# Side-chain requirements of a minibinder against a Ligilactobacillus iron-sulfur cluster biosynthesis family protein

The binder covered a surface built mostly from loops, where exposed aromatic side chains lay among acidic, basic and small polar residues. This surface belonged to an iron-sulfur cluster biosynthesis family protein from an unclassified Ligilactobacillus. All structures and binding outcomes described here came from computation, and none was measured.

Target sequence: MKLTVTAAAEEKLAKYNTPGTLFVLDFEDGVGLSKQGSGTCSFDKEFTLVIADHQTDLSDYQKQLDATYGTWYYKGYSAAFMDSDMTLTVNPRYSNLELKGNRSGLLSADLRIKDVRGKQLTPAHIEE

Starting binder, 93 residues: GLFRIMLKKFEKFMKKNAKNVKNSRAFIPKIYLFLAGLIPYLEKEYGLSHAEAYRAAKEFAKGLRMDRKKKTVTYTDPETGEVKEFPYKEVKN

Folding the sequences together gives this model.
Amino acid sequence: MKLTVTAAAEEKLAKYNTPGTLFVLDFEDGVGLSKQGSGTCSFDKEFTLVIADHQTDLSDYQKQLDATYGTWYYKGYSAAFMDSDMTLTVNPRYSNLELKGNRSGLLSADLRIKDVRGKQLTPAHIEE
Amino acid sequence: GLFRIMLKKFEKFMKKNAKNVKNSRAFIPKIYLFLAGLIPYLEKEYGLSHAEAYRAAKEFAKGLRMDRKKKTVTYTDPETGEVKEFPYKEVKN
Repeated sequence: MKLTVTAAAEEKLAKYNTPGTLFVLDFEDGVGLSKQGSGTCSFDKEFTLVIADHQTDLSDYQKQLDATYGTWYYKGYSAAFMDSDMTLTVNPRYSNLELKGNRSGLLSADLRIKDVRGKQLTPAHIEE
Repeated sequence: GLFRIMLKKFEKFMKKNAKNVKNSRAFIPKIYLFLAGLIPYLEKEYGLSHAEAYRAAKEFAKGLRMDRKKKTVTYTDPETGEVKEFPYKEVKN
């Protein structure tokens, strides 16, 4: 599963990409790093880019993307909503990150970044 | 329409899978795998492109809510506002 990170997207990610940084393409479904403390969840699936490091519990994220930039992990079942070839790019008008797939088209119109490095993670407080 | 077809398939999924759920968090991935299965179904049975089937499954999913306290999944039809409720039962370990 391949991820092309465009030069413009690399520029946006450069401030996060220090030694030991791990990128996580998180399917924000309330499982793993997207855990919710509330009793209600929706199935409005959104991908989120989580900035992690080697201290982050990535036990749910054991699959690795073949990425052109950085080290990227994802949770295996979320592959069902991904394509074999994906591109992380920048919308030239709004400067937001977009995730596109070769078969599905736009997978995320506004891929949000969540930096969890150095945080103490409890089940109830992983979601921001 | 397509939403009613997807809802009927979701009803069958819930009848088969809602009786002995390990816990609500473990059930979430199973629901997403069901939703992903709608994509090839819509491609094959209704001739949708992959992108069209992906969007249709995503629009159906917008109607779903899980209430982890009540142990229910509800579907709200985006066109009619009709609500159907589907209970699930957690096993105790």

In the starting model, binder helix 2 lay against target D29, V31, F43, Y77 and F81. Helix 3 reached target F43, D44, F81, R103, S104 and L107, while strand 1 and the following loop formed backbone hydrogen bonds with target C41 and G39. Each variant was made from, and compared with, the best design so far, termed the reference.

1. A36G, A51L and A57V gave a variant superior to the start by the score, and it became the reference. In helix 3, the longer L51 settled against target S104, which alanine had only grazed, and V57 just reached target F81. In helix 2, G36 drew back from target A80 and F81. Binder Y32 also gained a hydrogen bond to the target F43 backbone, and binder K58 a salt bridge with target D44. The helices may have seated better, although no single edit could be credited.

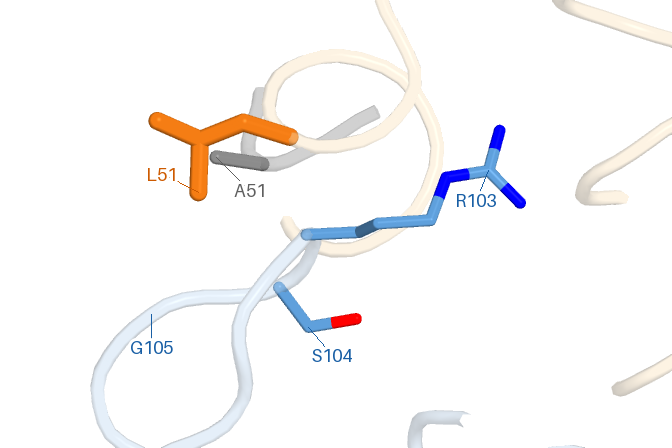
The A51L edit beside target R103, S104 and G105, with the old side chain in gray, the new one in orange and target residues in blue. Dashes in these pictures mark polar contacts in a single prediction; the discussion ignores those that don't recur across predictions.

2. With Y32R and Y54F, the design was inferior by the score, and the reference stood. In helix 2, R32 hydrogen-bonded to the target backbone but lacked the tyrosine's packing against target D29, K45 and F81. In helix 3, F54 kept the same partners as Y54, while binder K58 lost its salt bridge. A flexible, charged side chain was probably a poor substitute for a ring among the target's aromatics.

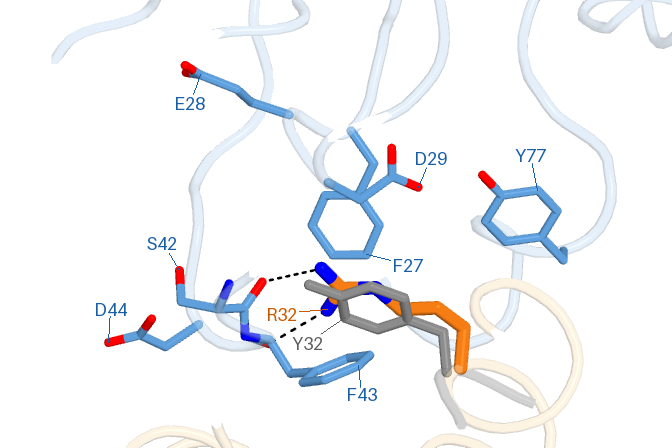
The Y32R edit among target F27, D29, S42, F43 and Y77.

3. E59K and G63L proved superior by the score and were carried forward. Neither helix 3 position held a lasting contact with the target before or after, and the only gain was binder R65 packing against target C41. The contacts explained little, although replacing glycine may have steadied the helix.

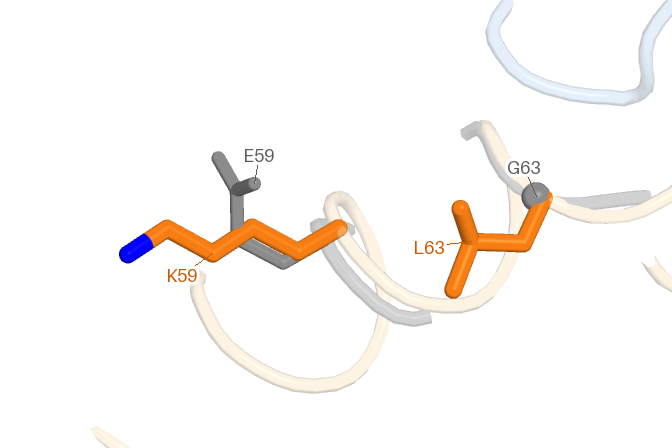
The E59K and G63L edits, with no target residue near enough to be drawn.

4. The combination of Y32F, L35R and R65E was far inferior by the score and was discarded. The binder shifted on the target, leaving F32 without a stable partner, while R35 in helix 2 reached target F81, D83 and S104. In strand 1, E65 only skimmed target T40, C41 and S42, where arginine had packed and hydrogen-bonded. The new polar contacts apparently could not compensate for the disturbed arrangement.

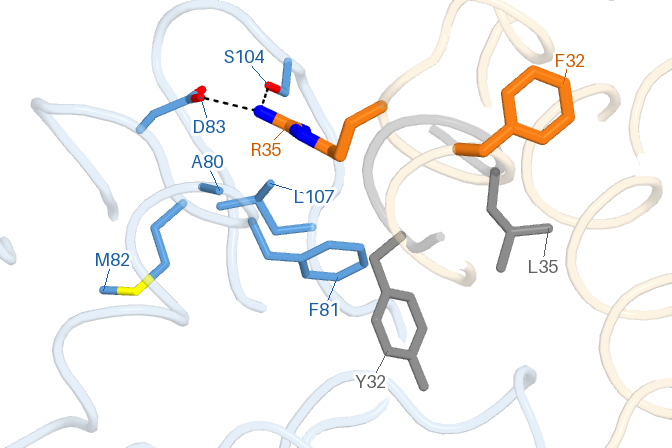
The Y32F and L35R edits near target F81, D83 and S104, with the old binder laid onto the new pose.

5. H50L, Y54F and M66W left the variant far inferior by the score. In helix 3, L50 still lay against target R103 and S104 but could not form the histidine's hydrogen bonds. F54 lost target S104, and binder E43 lost its salt bridge to target R103. W66 preserved the strand contacts of methionine, though nearby binder R68 lost its backbone bond to target G39. Poorer engagement around target R103 and S104 was a plausible cause.

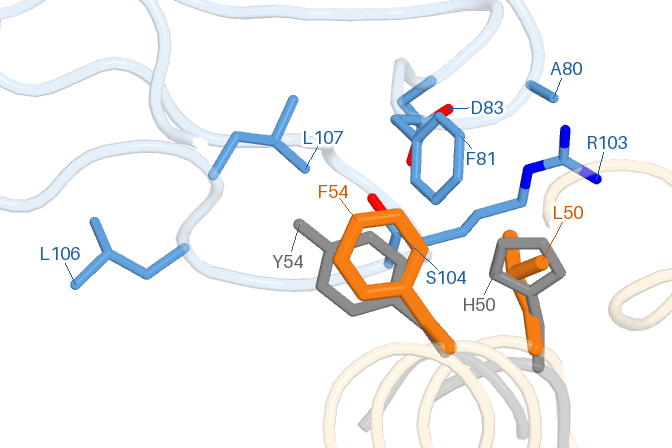
The Y54F and H50L edits facing target F81, R103, S104 and L107.

6. A variant carrying G36A, K59E and R65E was far inferior by the score. A36 regained packing against target A80 and F81, and position 59 stayed out of contact. E65 gave up the hydrogen bond to target T40 and most contact along that loop. Both charge reversals also made the binder more negative, which may have been unfavorable near target D44.

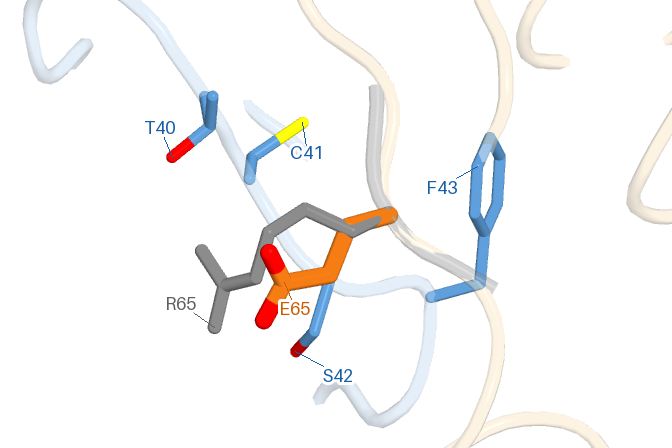
The R65E edit alongside target T40, C41, S42 and F43.

7. N23D, S24V, Y32F and D67P were together inferior by the score. D23 and V24 made no lasting contacts. F32 retained the aromatic packing but, lacking a hydroxyl, lost the hydrogen bond to the target F43 backbone. P67 withdrew from target T40, and binder L64 lost its backbone pairing with target F43. Either the missing hydroxyl or a proline distorting strand 1 could have been responsible.

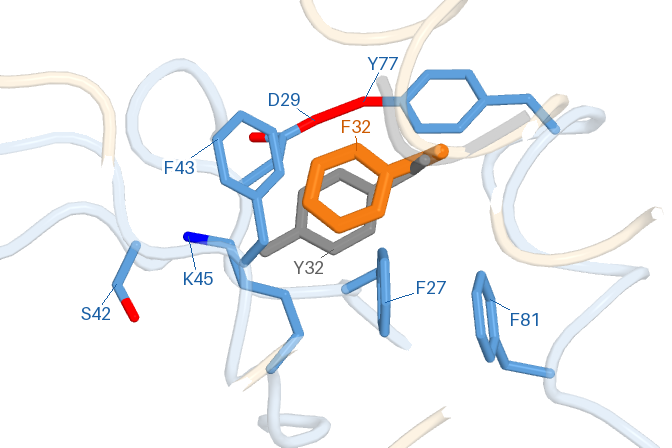
The Y32F edit surrounded by target F27, D29, F43, Y77 and F81.

8. I28H, Y32R, H50Y and L51A produced a design far inferior by the score. It could not be placed reliably on the target, so its contacts were unknown. In the reference, I28 and Y32 had held helix 2 against target D29 and its neighbors, while H50 and L51 had held helix 3 against target S104. Altering both regions at once probably removed too much support.

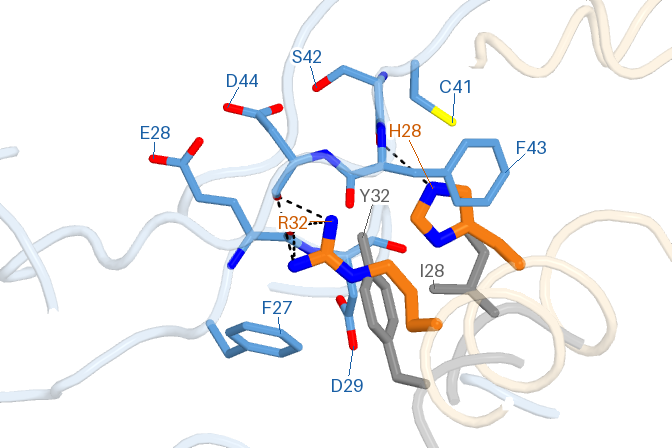
The Y32R and I28H edits with target F27, D29, C41 and F43.

9. For P29S, K58Q and E90F, the result was inferior by the score. S29 in helix 2 kept target Y77 but lost target V31. The neutral Q58 in helix 3 forfeited the salt bridge to target D44 and the hydrogen bond to the target K45 backbone, and binder Y32 lost its hydrogen bond too. A new contact between the loop residue F90 and target E128 seemed insufficient compensation.

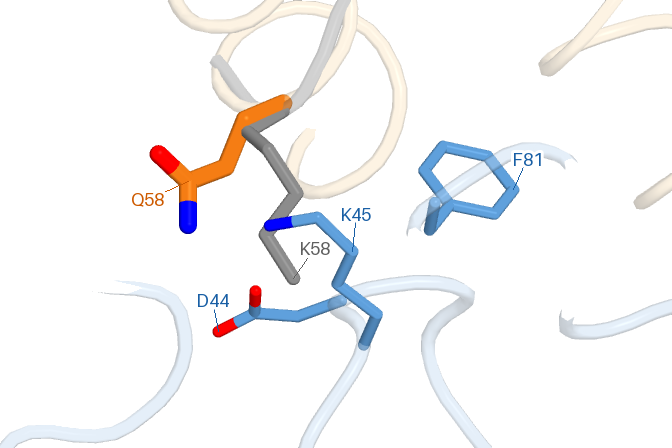
The K58Q edit near target D44, K45 and F81.

10. R65Q with V73I was roughly level by the score, and the reference was retained. Q65 still lay along target C41 and S42 but lost target T40, while the larger I73 in strand 2 reached target F43. Either the gain offset the loss or neither mattered much. A positive charge at position 65 thus appeared dispensable.

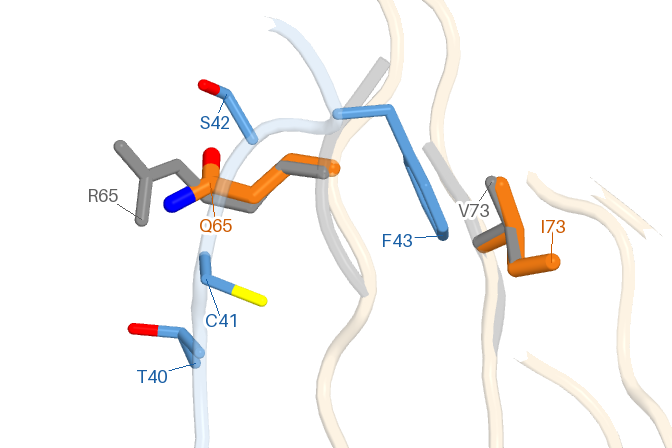
The R65Q and V73I edits beside target T40, C41, S42 and F43.

11. L51Y, R65Q and D67T made a variant comparable to the reference by the score, and were not adopted. Y51 rested on target S104 as leucine had. Q65 kept the packing along target T40 to S42 without the arginine's hydrogen bond, while T67 supplied its own to target T40. The interface was largely conserved, consistent with the outcome.

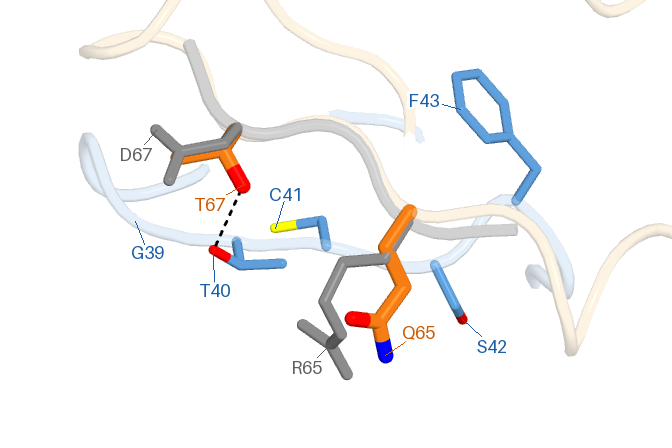
The R65Q and D67T edits along the target loop from G39 to F43.

12. P29N, Y54A, K58E and R65K rendered the design far inferior by the score. A54 was too short to reach target F81, S104 and L107, and E58 put a like charge in place of the partner of target D44. N29 lost target V31, and K65 only brushed the target loop despite keeping its charge. With losses across both helices and the strand, the cause could not be narrowed to one edit.

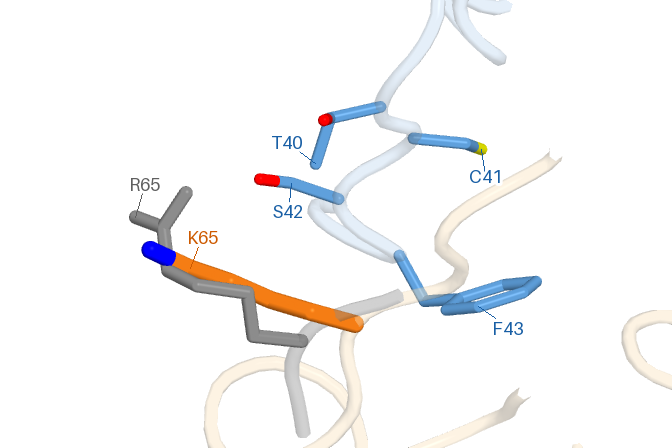
The R65K edit next to target T40, C41, S42 and F43.

13. The set E43L, Y54F, K58M and R68E was inferior by the score. Binder L43 and M58 could not form the earlier salt bridges to target R103 and D44, respectively, although M58 still touched target F81. F54 kept its packing, and E68 kept the backbone bond to target G39. The lost charge pairs were therefore the likelier explanation.

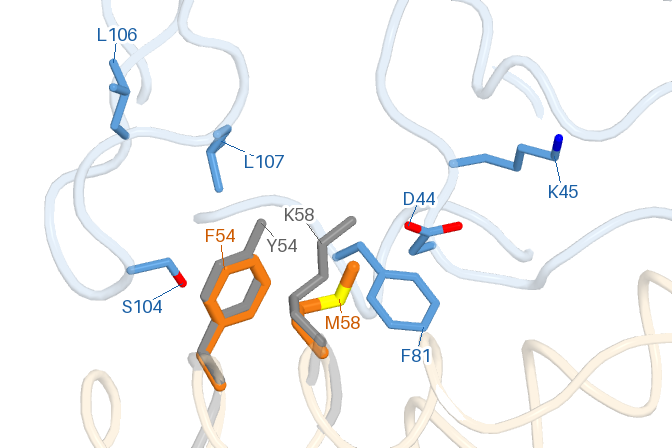
The Y54F and K58M edits with target D44, K45, F81, S104 and L107.

14. P29I, L33K and G37A, all in helix 2, were superior by the score and defined the next reference. I29 still covered target V31 and Y77, K33 still lay on target Y77, and position 37 remained out of contact. Elsewhere, binder L35, I39 and A61 gained packing against target F43, F81 and D44, respectively, while binder R68 lost its backbone bond. Replacing proline and glycine with residues more suited to a helix may have improved its fit.

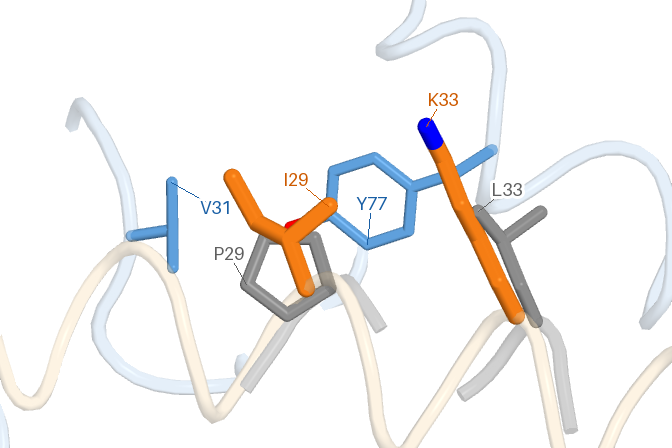
The P29I and L33K edits against target V31 and Y77.

15. After K62E, R65L and D67E, the variant was far inferior by the score and was set aside. E62 lost the lysine's contact with target D44, L65 retained only target S42, and E67 scarcely reached target T40. Binder K58 also lost its salt bridge. Repulsion between the added acids and target D44 was a reasonable inference, alongside thinner contact with the target loop.

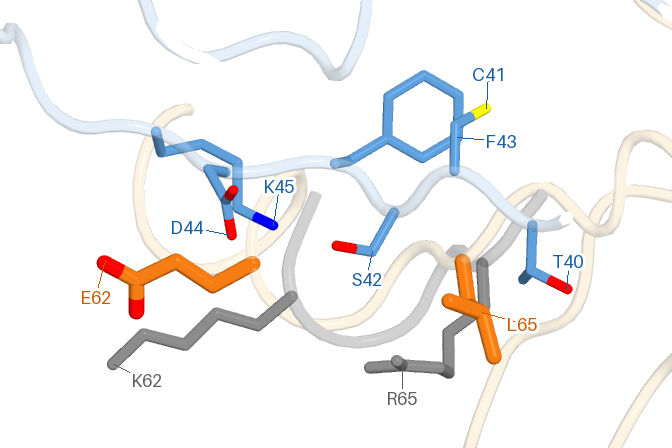
The R65L and K62E edits along target T40 to K45.

16. Y32R, Y54E and L64N yielded a design far inferior by the score. No dependable placement on the target emerged. In the reference, Y32 and L64 had both packed against target F43, and Y32 and Y54 against target F81. Charged or polar replacements were presumably unable to cover these rings.

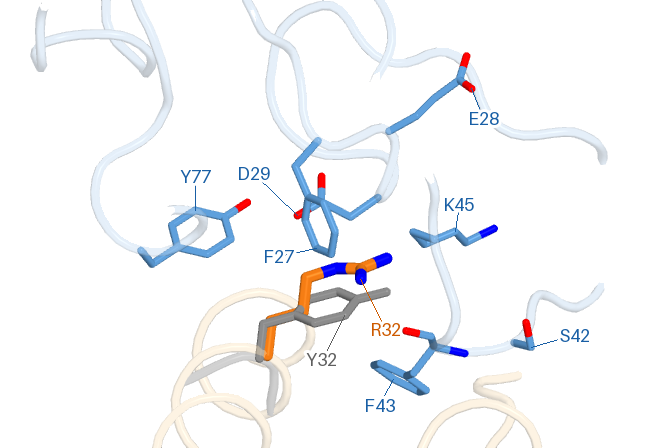
The Y32R edit near target F27, D29, F43 and Y77, with the variant laid onto the earlier design's pose.

17. H50W, Y54F, A61N and R68N were superior by the score and were retained. W50 lost the histidine's hydrogen bonds but spread across target D83, R103 and S104, and F54 kept the tyrosine's packing. N61 in helix 3 added a backbone hydrogen bond with target S42, and the loop residue N68 met target I126. These gains apparently outweighed losses that included the salt bridge from binder E43 to target R103. Y54F had also appeared in inferior variants, so it seemed tolerated rather than decisive.

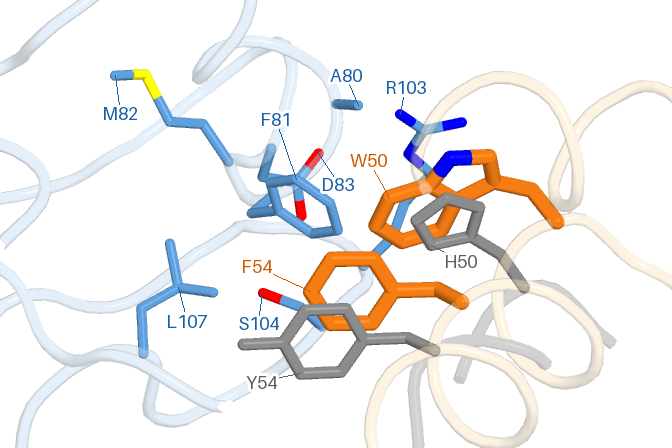
The H50W and Y54F edits facing target F81, D83, R103, S104 and L107.

Variant 17 was the best design overall, combining the edits of variants 1, 3, 14 and 17. It was far superior to the start by the score, and its interface was predicted with confidence.

Final binder: GLFRIMLKKFEKFMKKNAKNVKNSRAFIIKIYKFLGALIPYLEKEYGLSWLEAFRAVKKFNKLLRMDNKKKTVTYTDPETGEVKEFPYKEVKN

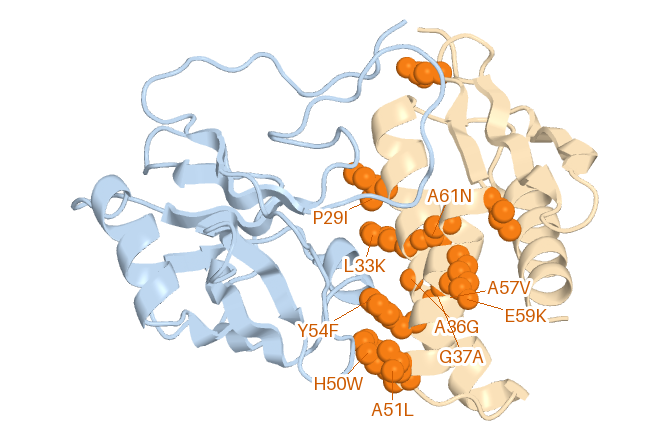
The final complex, with the target in pale blue, the binder in pale orange and side chains that differ from the start as orange spheres.

Because edits always came in groups, the preferences of individual positions remained inferences. The predictions favored aromatic and aliphatic cover for target F43, Y77 and F81. At its center was binder Y32, whose ring packed among them and whose hydroxyl could bond to the target backbone. It was supported by tyrosine or phenylalanine at binder position 54 and by nonpolar residues at 28, 29, 31, 35, 64 and 66, the last two also pairing their backbones with the target loop. Around this core, the predictions favored binder lysines at 58 and 62 beside target D44, tryptophan or histidine at 50, leucine or tyrosine at 51, and arginine or glutamine at 65, with asparagine accommodated at 61. They disfavored designs that replaced binder Y32, removed the ring at 54, put proline into strand 1, or added acidic residues between positions 58 and 67.